A binder for this site on a bacterial MoaD/ThiS family protein has to cover a hydrophobic patch of strands and loops while accommodating the charged side chains and exposed backbone around it. Burying the patch is generally favorable, but burying a polar group without a partner has a cost.

Target sequence: MQVNVKLLGWMREFLGDGIAHFDDKDFELAEGHTLGELINTLGFRTETPFMTMQNGDRVVDSVLDTTVIKDGDKIVFVPPLKGG

The starting design was an 81-residue helical minibinder: NNLTPESSYEEKTDYLNKLIPLADKGQVEEIKKLAASFSKKVVAQLINILTEMLREAKTKKTAELIIEILDIFFYTYEKKQ

The two are predicted to dock like this:
């Protein structure tokens, strides 16, 4: 399935090199993939709080591991400001 | 621009509400110019308010517009000294 991911601020470094600033990245993920699994793959699963949006809806941290990603989803991760 | 670190929360919020129509009209370059005009501390304060506005957004359209503005402000914050 195809999933679009946007990382804001310092989190953009987890998209890797070669992505222009402000660009999203499309991912090909297996059916049944969760937000928690995506976060683990990208490598920013830390103590630092971040906000997760799925198709414009907020997804709280406590359900990330059980929230299934659907084909065509647009996922946005918003960091705290650096230094916290 | 008129915003300083000492500007009230209301003044900052009123300013940010004016950016939403600009984003809706696709005026990205104008928003970039406005963000660049603020001090780094003011940009940080505005990012925090924008993030709270995103938490409370009532529609998907509004959330999308706030995300666009936030993306610009985060970029600006990281570029400022």
């Amino acid at each position: 399935m195809q999933v679009n991911v946007k990382l804001l601020g310092w989190m953009r470094e987890f998209l890797g090199d070669g992505i222009a600033h402000f660009d999203d990245k499309d991912f090909e993920l297996a059916e049944g993939h969760t937000l928690g699994e995506l976060i683990n793959t990208l490598g920013f699963r830390t103590e630092t709080p971040f906000m997760t949006m799925q198709n414009g809806d907020r997804v709280v941290d406590s359900v990330l591991d059980t929230t299934v990603i659907k084909d065509g989803d647009k996922i946005v991760f918003v960091p705290p400001l650096k230094g916290g | 621009n008129n915003l300083t670190p000492e500007s009230s929360y209301e003044e900052k919020t009123d300013y940010l509400n004016k950016l939403i129509p600009l984003a809706d009209k696709g005026q990205v370059e104008e928003i970039k110019k406005l963000a660049a005009s603020f001090s780094k501390k003011v940009v940080a304060q505005l990012i925090n308010i924008l993030t709270e506005m995103l938490r409370e957004a009532k529609t998907k359209k509004t959330a999308e517009l706030i995300i666009e503005i936030l993306d610009i402000f985060f970029y600006t914050y990281e570029k400022k000294q």

All structures and binding outcomes here came from computation, and none was measured in an experiment.

Binder helix 3 laid I47 against target L81, L54 against target M51 and M53, and R55 against target M51 and R58. On helix 4, I67 met target V76, F74 sat among target L8, G9, V78, P79 and L81, and Y75 covered target H21 and F22. Binder K60 and D71 formed salt bridges with target D57 and K6, respectively. Each variant was built on, and compared with, the best design so far, the incumbent.

The variant T51->A + I67->T + F74->L + Y75->F ranked lower than the start. Leucine at 74 no longer reached target V78 or L81, and threonine at 67 traded target V76 for L8, while F75 kept the tyrosine's partners. Binder D71 gained polar contacts with target G9 and R12, but these apparently could not offset the thinner hydrophobic coverage.

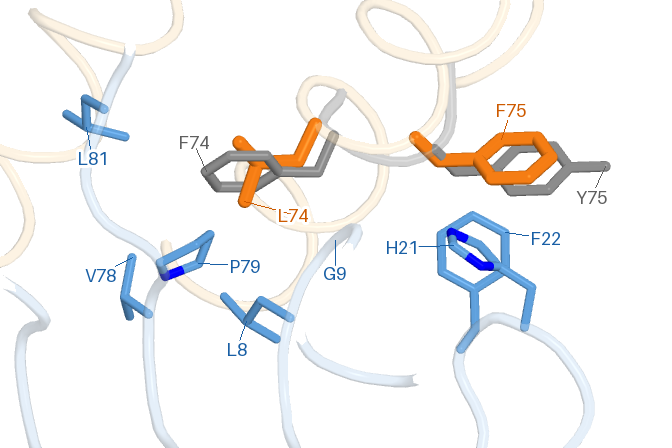
F74->L and Y75->F near target L8, G9, H21, F22, V78, P79 and L81, with old side chains gray, new ones orange and target residues blue. In every panel, a dashed line is a polar contact in that particular model; the text goes by what most predictions agree on, which may be fewer bonds.

E64->K left predicted binding essentially unchanged. Neither side chain at this helix 4 position held a lasting contact with the target, so the charge reversal probably had little to act on. The starting design stayed.

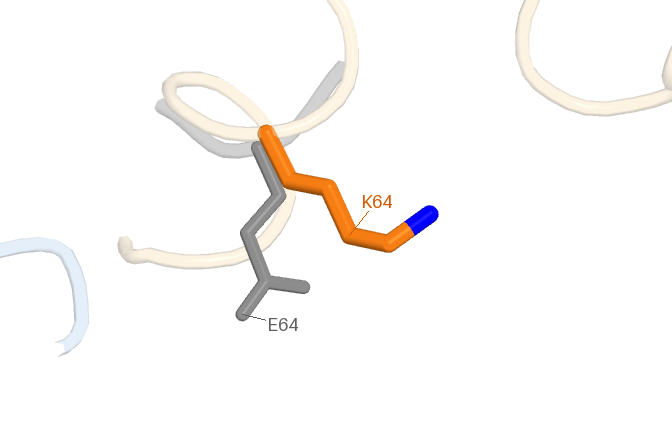
E64->K, with no target residue near enough to be drawn.

With P21->K + K40->I + T51->N + E68->K, predicted binding was improved, and all four edits were carried forward. On helix 3, threonine 51 had only grazed target M51 and V78, whereas the longer asparagine hydrogen-bonded to the backbone of target P79. That bond was the most visible explanation, though the other three edits, which made no persistent target contacts, could have contributed indirectly.

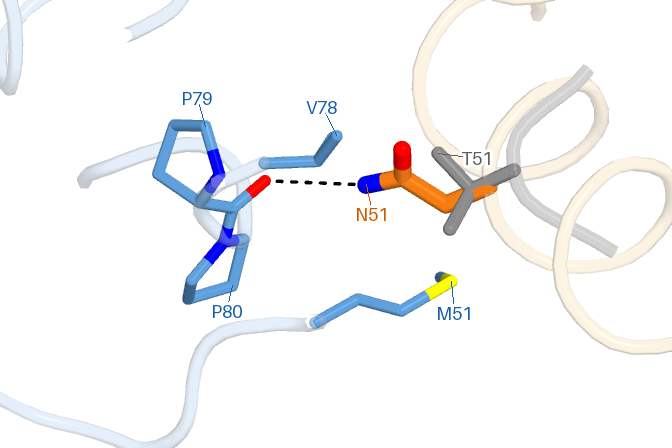
T51->N beside target M51, V78, P79 and P80.

N48->Q + K60->F + A63->S ranked about level with the incumbent and was not kept. Phenylalanine at 60 gave up the salt bridge to target D57 and rested on target N55 and K74, while S63 hydrogen-bonded to the backbone of target G56. Binder N51 lost its hydrogen bond but gained packing on target M51, and Q48 remained marginal. The gains and losses may simply have cancelled.

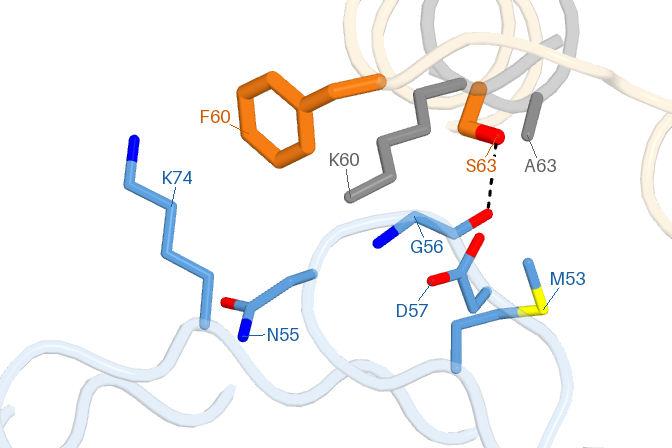
K60->F and A63->S with target M53, N55, G56, D57 and K74.

Predicted binding was sharply reduced by L54->F + K60->R + Y75->F, and the variant was dropped. F54 kept target M53 but lost M51, and F75 kept target H21 but lost F22. Arginine at 60 preserved the positive charge yet held no stable contact. Losses at such separate places suggested that the binder had shifted, perhaps because the rigid ring fitted poorly where leucine had been.

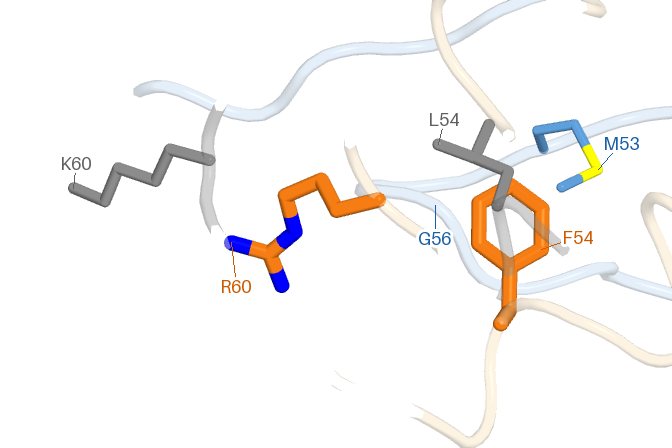
L54->F and K60->R near target M53 and G56, with the old binder superimposed on the new pose.

A44->Y + N51->F + I72->E + Q81->N also ranked far lower. F51 lay against target V78 and P79 but had no side-chain donor to replace the asparagine's hydrogen bond. Y44 pressed on target L81, E72 brought a carboxylate against the ring of target F22, and N81 stayed out of contact. A lost bond and a poorly placed charge were plausible costs, but they could not be separated.

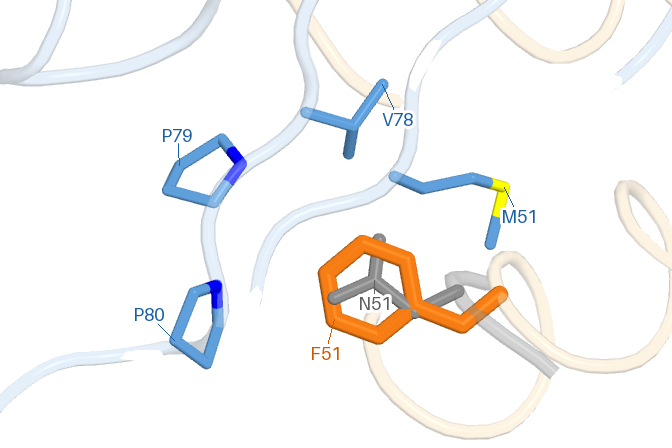
N51->F among target M51, V78, P79 and P80.

N51->W on its own was expected to enhance affinity, and it became the incumbent. In place of one hydrogen bond, the indole spread over target F50, M51, V78, P79 and P80. Binder I67 also reached target V78 and D71 gained a backbone hydrogen bond with target H21, although L54 left target M53. The broad ring probably suited this methionine- and proline-rich surface by burying more of it.

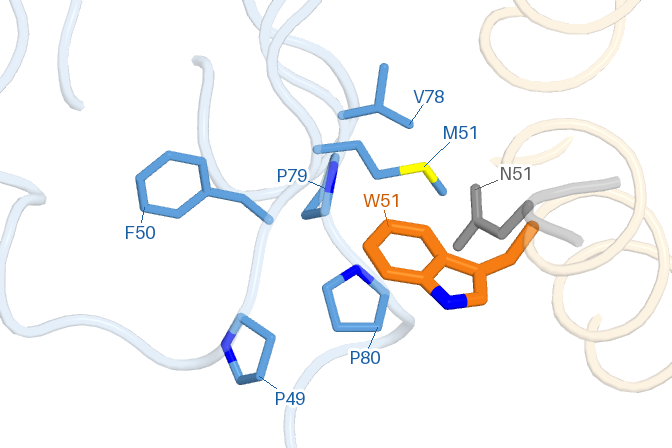
N51->W with target P49, F50, M51, V78, P79 and P80.

Next, K32->V + W51->L + E78->Y ranked lower. Leucine only brushed the surface that tryptophan had covered, and valine at 32, on helix 2, lost the lysine's contact with target F22. Y78 exchanged a salt bridge to target R12 for packing on target G9 and a hydrogen bond to the backbone of target L81. Losing the indole was a likely cause, though not an isolated one.

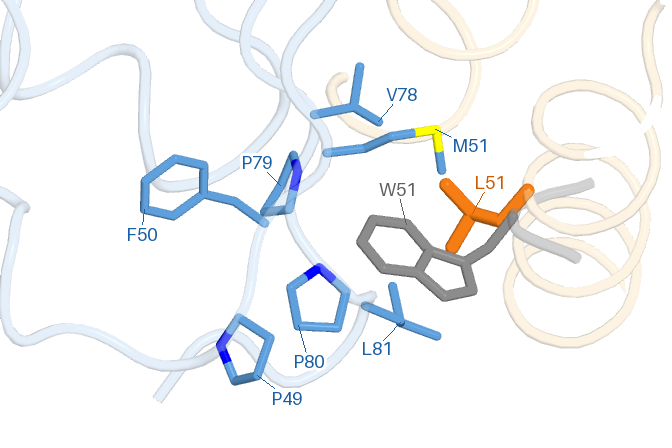
W51->L against target P49, F50, M51 and V78 through L81.

A63->G made no real difference to predicted binding, so alanine stayed. Its methyl group had scarcely met target M53 and G56, which suggested that glycine had little to lose. In this model binder W51 also contacted target P49 and hydrogen-bonded to the backbone of target V78 and P79, without lifting the ranking.

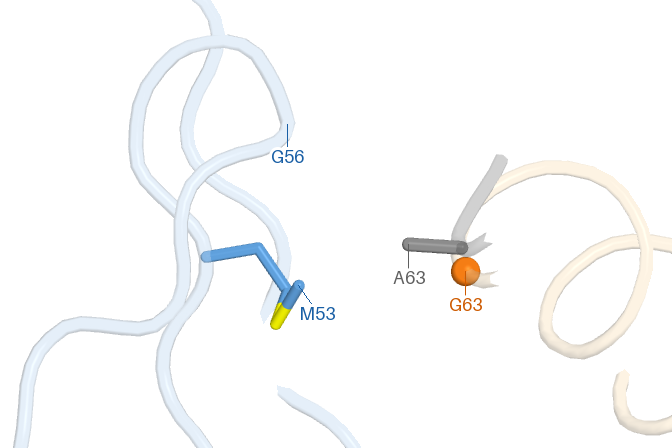
A63->G near target M53 and G56.

K60->E + I67->A + Y75->R was expected to reduce affinity greatly. Glutamate at 60 put a negative charge beside target D57, where lysine had formed a salt bridge. A67 met target M53 but abandoned target L8, V76 and V78. R75 paired with target D23, yet left target H21 and F22 and approached the positive target K6 and R12. Repulsion and lost packing offered several explanations at once.

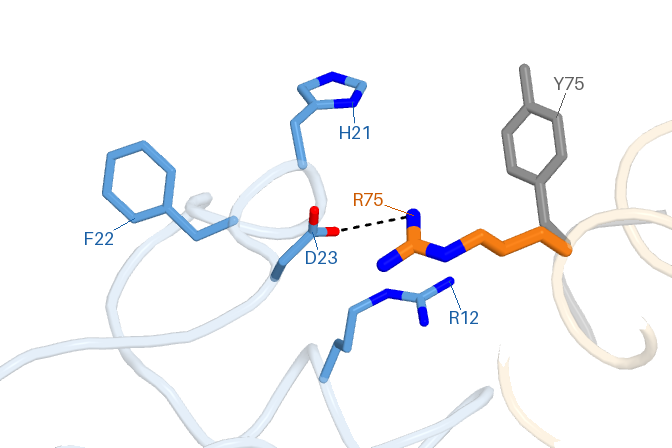
Y75->R with target R12, H21, F22 and D23.

N1->S + E64->K + L70->M ranked higher and replaced the incumbent. On helix 4, leucine 70 had been at the edge of contact with target L8 and V78, whereas the flexible methionine settled onto V78. Binder N48 gained a hydrogen bond to the backbone of target L81, and W51 added target P49. S1 was away from the interface and K64 only skimmed target G56, making M70 the likeliest contributor, though it was never tested alone.

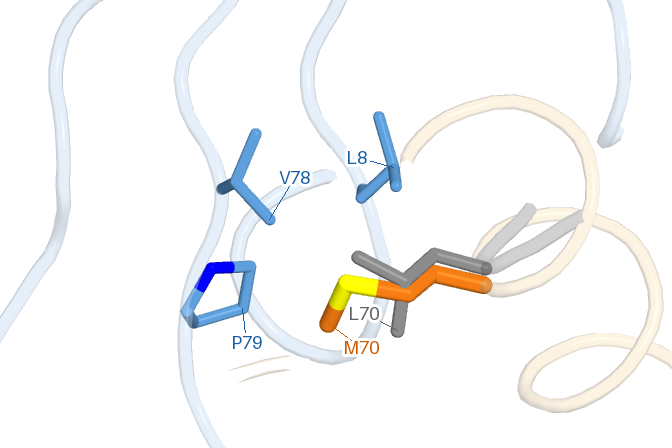
L70->M beside target L8, V78 and P79.

For N17->R + K32->R + W51->L, predicted binding was reduced. Leucine again made only glancing contacts and could not supply the hydrogen bond that W51 made to the backbone of target V78 in the incumbent. R32 loosened the contact with target F22, and R17 touched nothing consistently. Binder N48 and I67 also lost contacts, suggesting that the indole helped seat its neighbors.

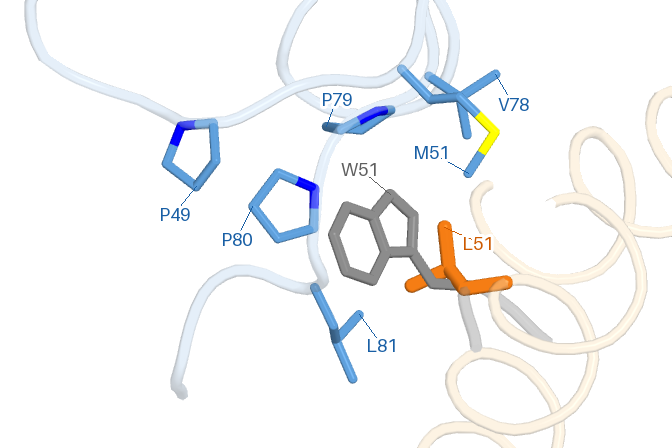
W51->L with target P49, M51, V78, P79, P80 and L81.

R55->Y + Y75->N + E78->K ranked below the incumbent. Y55 kept target M51 and added a backbone hydrogen bond with target R58. N75 still met target H21 and F22, but without an aromatic ring or the backbone hydrogen bond to H21. K78 lost the glutamate's faint contacts, including one with target R12. A weaker fit at 75 was plausible, but the contacts did not settle the cause.

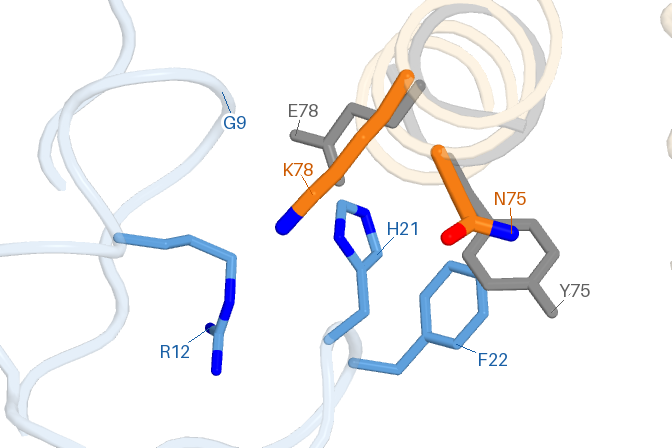
Y75->N and E78->K near target G9, R12, H21 and F22.

The combination W51->M + K60->S + M70->I + Y75->H was expected to reduce affinity. Methionine at binder position 51 retained only target P80, and S60 lost the salt bridge to target D57. I70 met target L8 instead of V78, while H75 preserved the tyrosine's contacts. Binder L54 and I67 also left target V78, so uncovering that valine probably contributed.

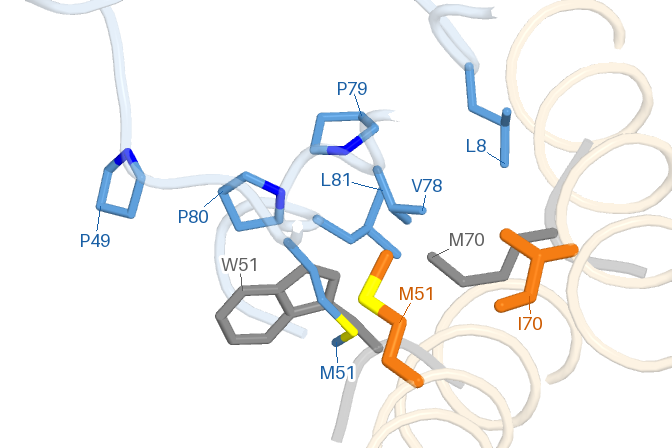
W51->M and M70->I among target L8, P49, M51 and V78 through L81.

Predicted binding was effectively the same after I72->M, and isoleucine was retained. Both side chains lay just at the fringe of target F22, so exchanging one hydrophobic group for another presumably buried little extra surface.

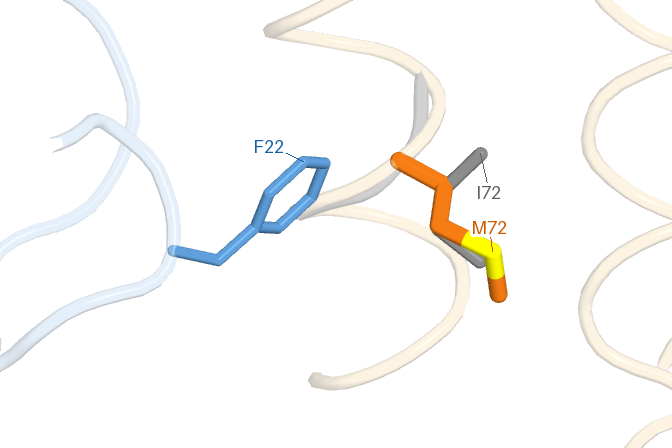
I72->M next to target F22.

W51->A alone ranked lower. Alanine kept just a trace of contact with target M51, giving up the remaining packing and the hydrogen bond to target V78. Binder L54 regained target M53, but both it and I67 lost target V78, and N48 lost its hydrogen bond. This single edit supported the idea that tryptophan both covered the patch and positioned the residues around it.

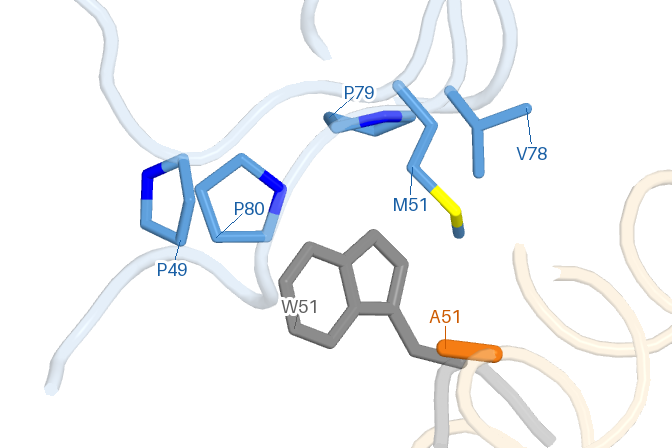
W51->A with target P49, M51, V78, P79 and P80.

I47->M + L54->W + F74->E + E78->I brought a large drop in predicted binding. E74 formed a salt bridge with target R12 and a hydrogen bond to the backbone of target G9, but left target L8, P79 and L81. M47 kept target L81, W54 added target M53 and R58, and I78 was peripheral. The new contacts probably could not repay the loss of the ring at 74, and the bulk at 54 may also have disturbed the fit.

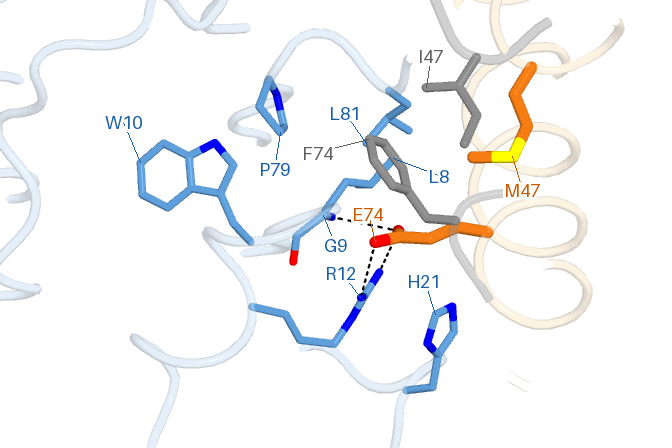
F74->E and I47->M with target L8, G9, W10, R12, H21, P79 and L81.

K60->Y ranked lower and was discarded. Tyrosine still lay against target G56 but could not form the salt bridge to target D57, and the hydrogen bond from binder N48 disappeared too. The charge pair therefore seemed useful here, although the earlier level result with F60, accompanied by S63 and Q48, suggested that its loss could be compensated.

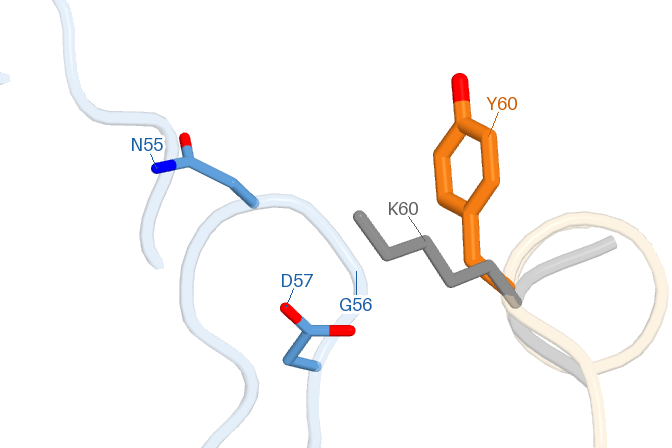
K60->Y beside target N55, G56 and D57.

The best design overall was the incumbent established by N1->S + E64->K + L70->M. Relative to the start it carried N1->S + P21->K + K40->I + T51->W + E64->K + E68->K + L70->M, and it ranked far higher, with a confidently predicted interface.

Final sequence: SNLTPESSYEEKTDYLNKLIKLADKGQVEEIKKLAASFSIKVVAQLINILWEMLREAKTKKTAKLIIKIMDIFFYTYEKKQ

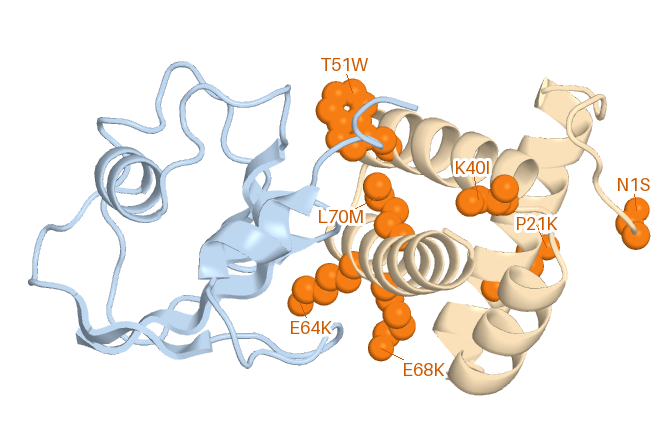
The final complex, with the target pale blue, the binder pale orange and the side chains that differ from the start shown as orange spheres.

The predictions favored a binder that covered the surface around target V78 with well-fitted hydrophobic side chains. The clearest preference was tryptophan at binder position 51, spanning target P49, M51 and V78 through P80 while hydrogen-bonding to the backbone. It beat asparagine and alanine in direct comparisons, and variants with leucine, methionine or phenylalanine there also lost, albeit alongside other edits. Aliphatic L54, I67 and M70 completed the cover over target V78, F74 supplied a ring over target L8, G9, P79 and L81, and I47 and Y77 met target L81. Support for these positions came only from grouped edits or contacts.

At the rim, the models favored lysine at 60 opposite target D57 and tyrosine at 75 over target H21 and F22. They also retained binder D71 paired with target K6, N48 bonded to the backbone of target L81, and K32 on target F22. Binder positions 63, 64 and 72 tolerated the single edits tried. The changes to avoid, judging mostly from combined edits, were shrinking 51, 67 or 74, putting large aromatics at 54, placing like charges beside target D57, K6 or R12, and trading central hydrophobic packing for a new salt bridge.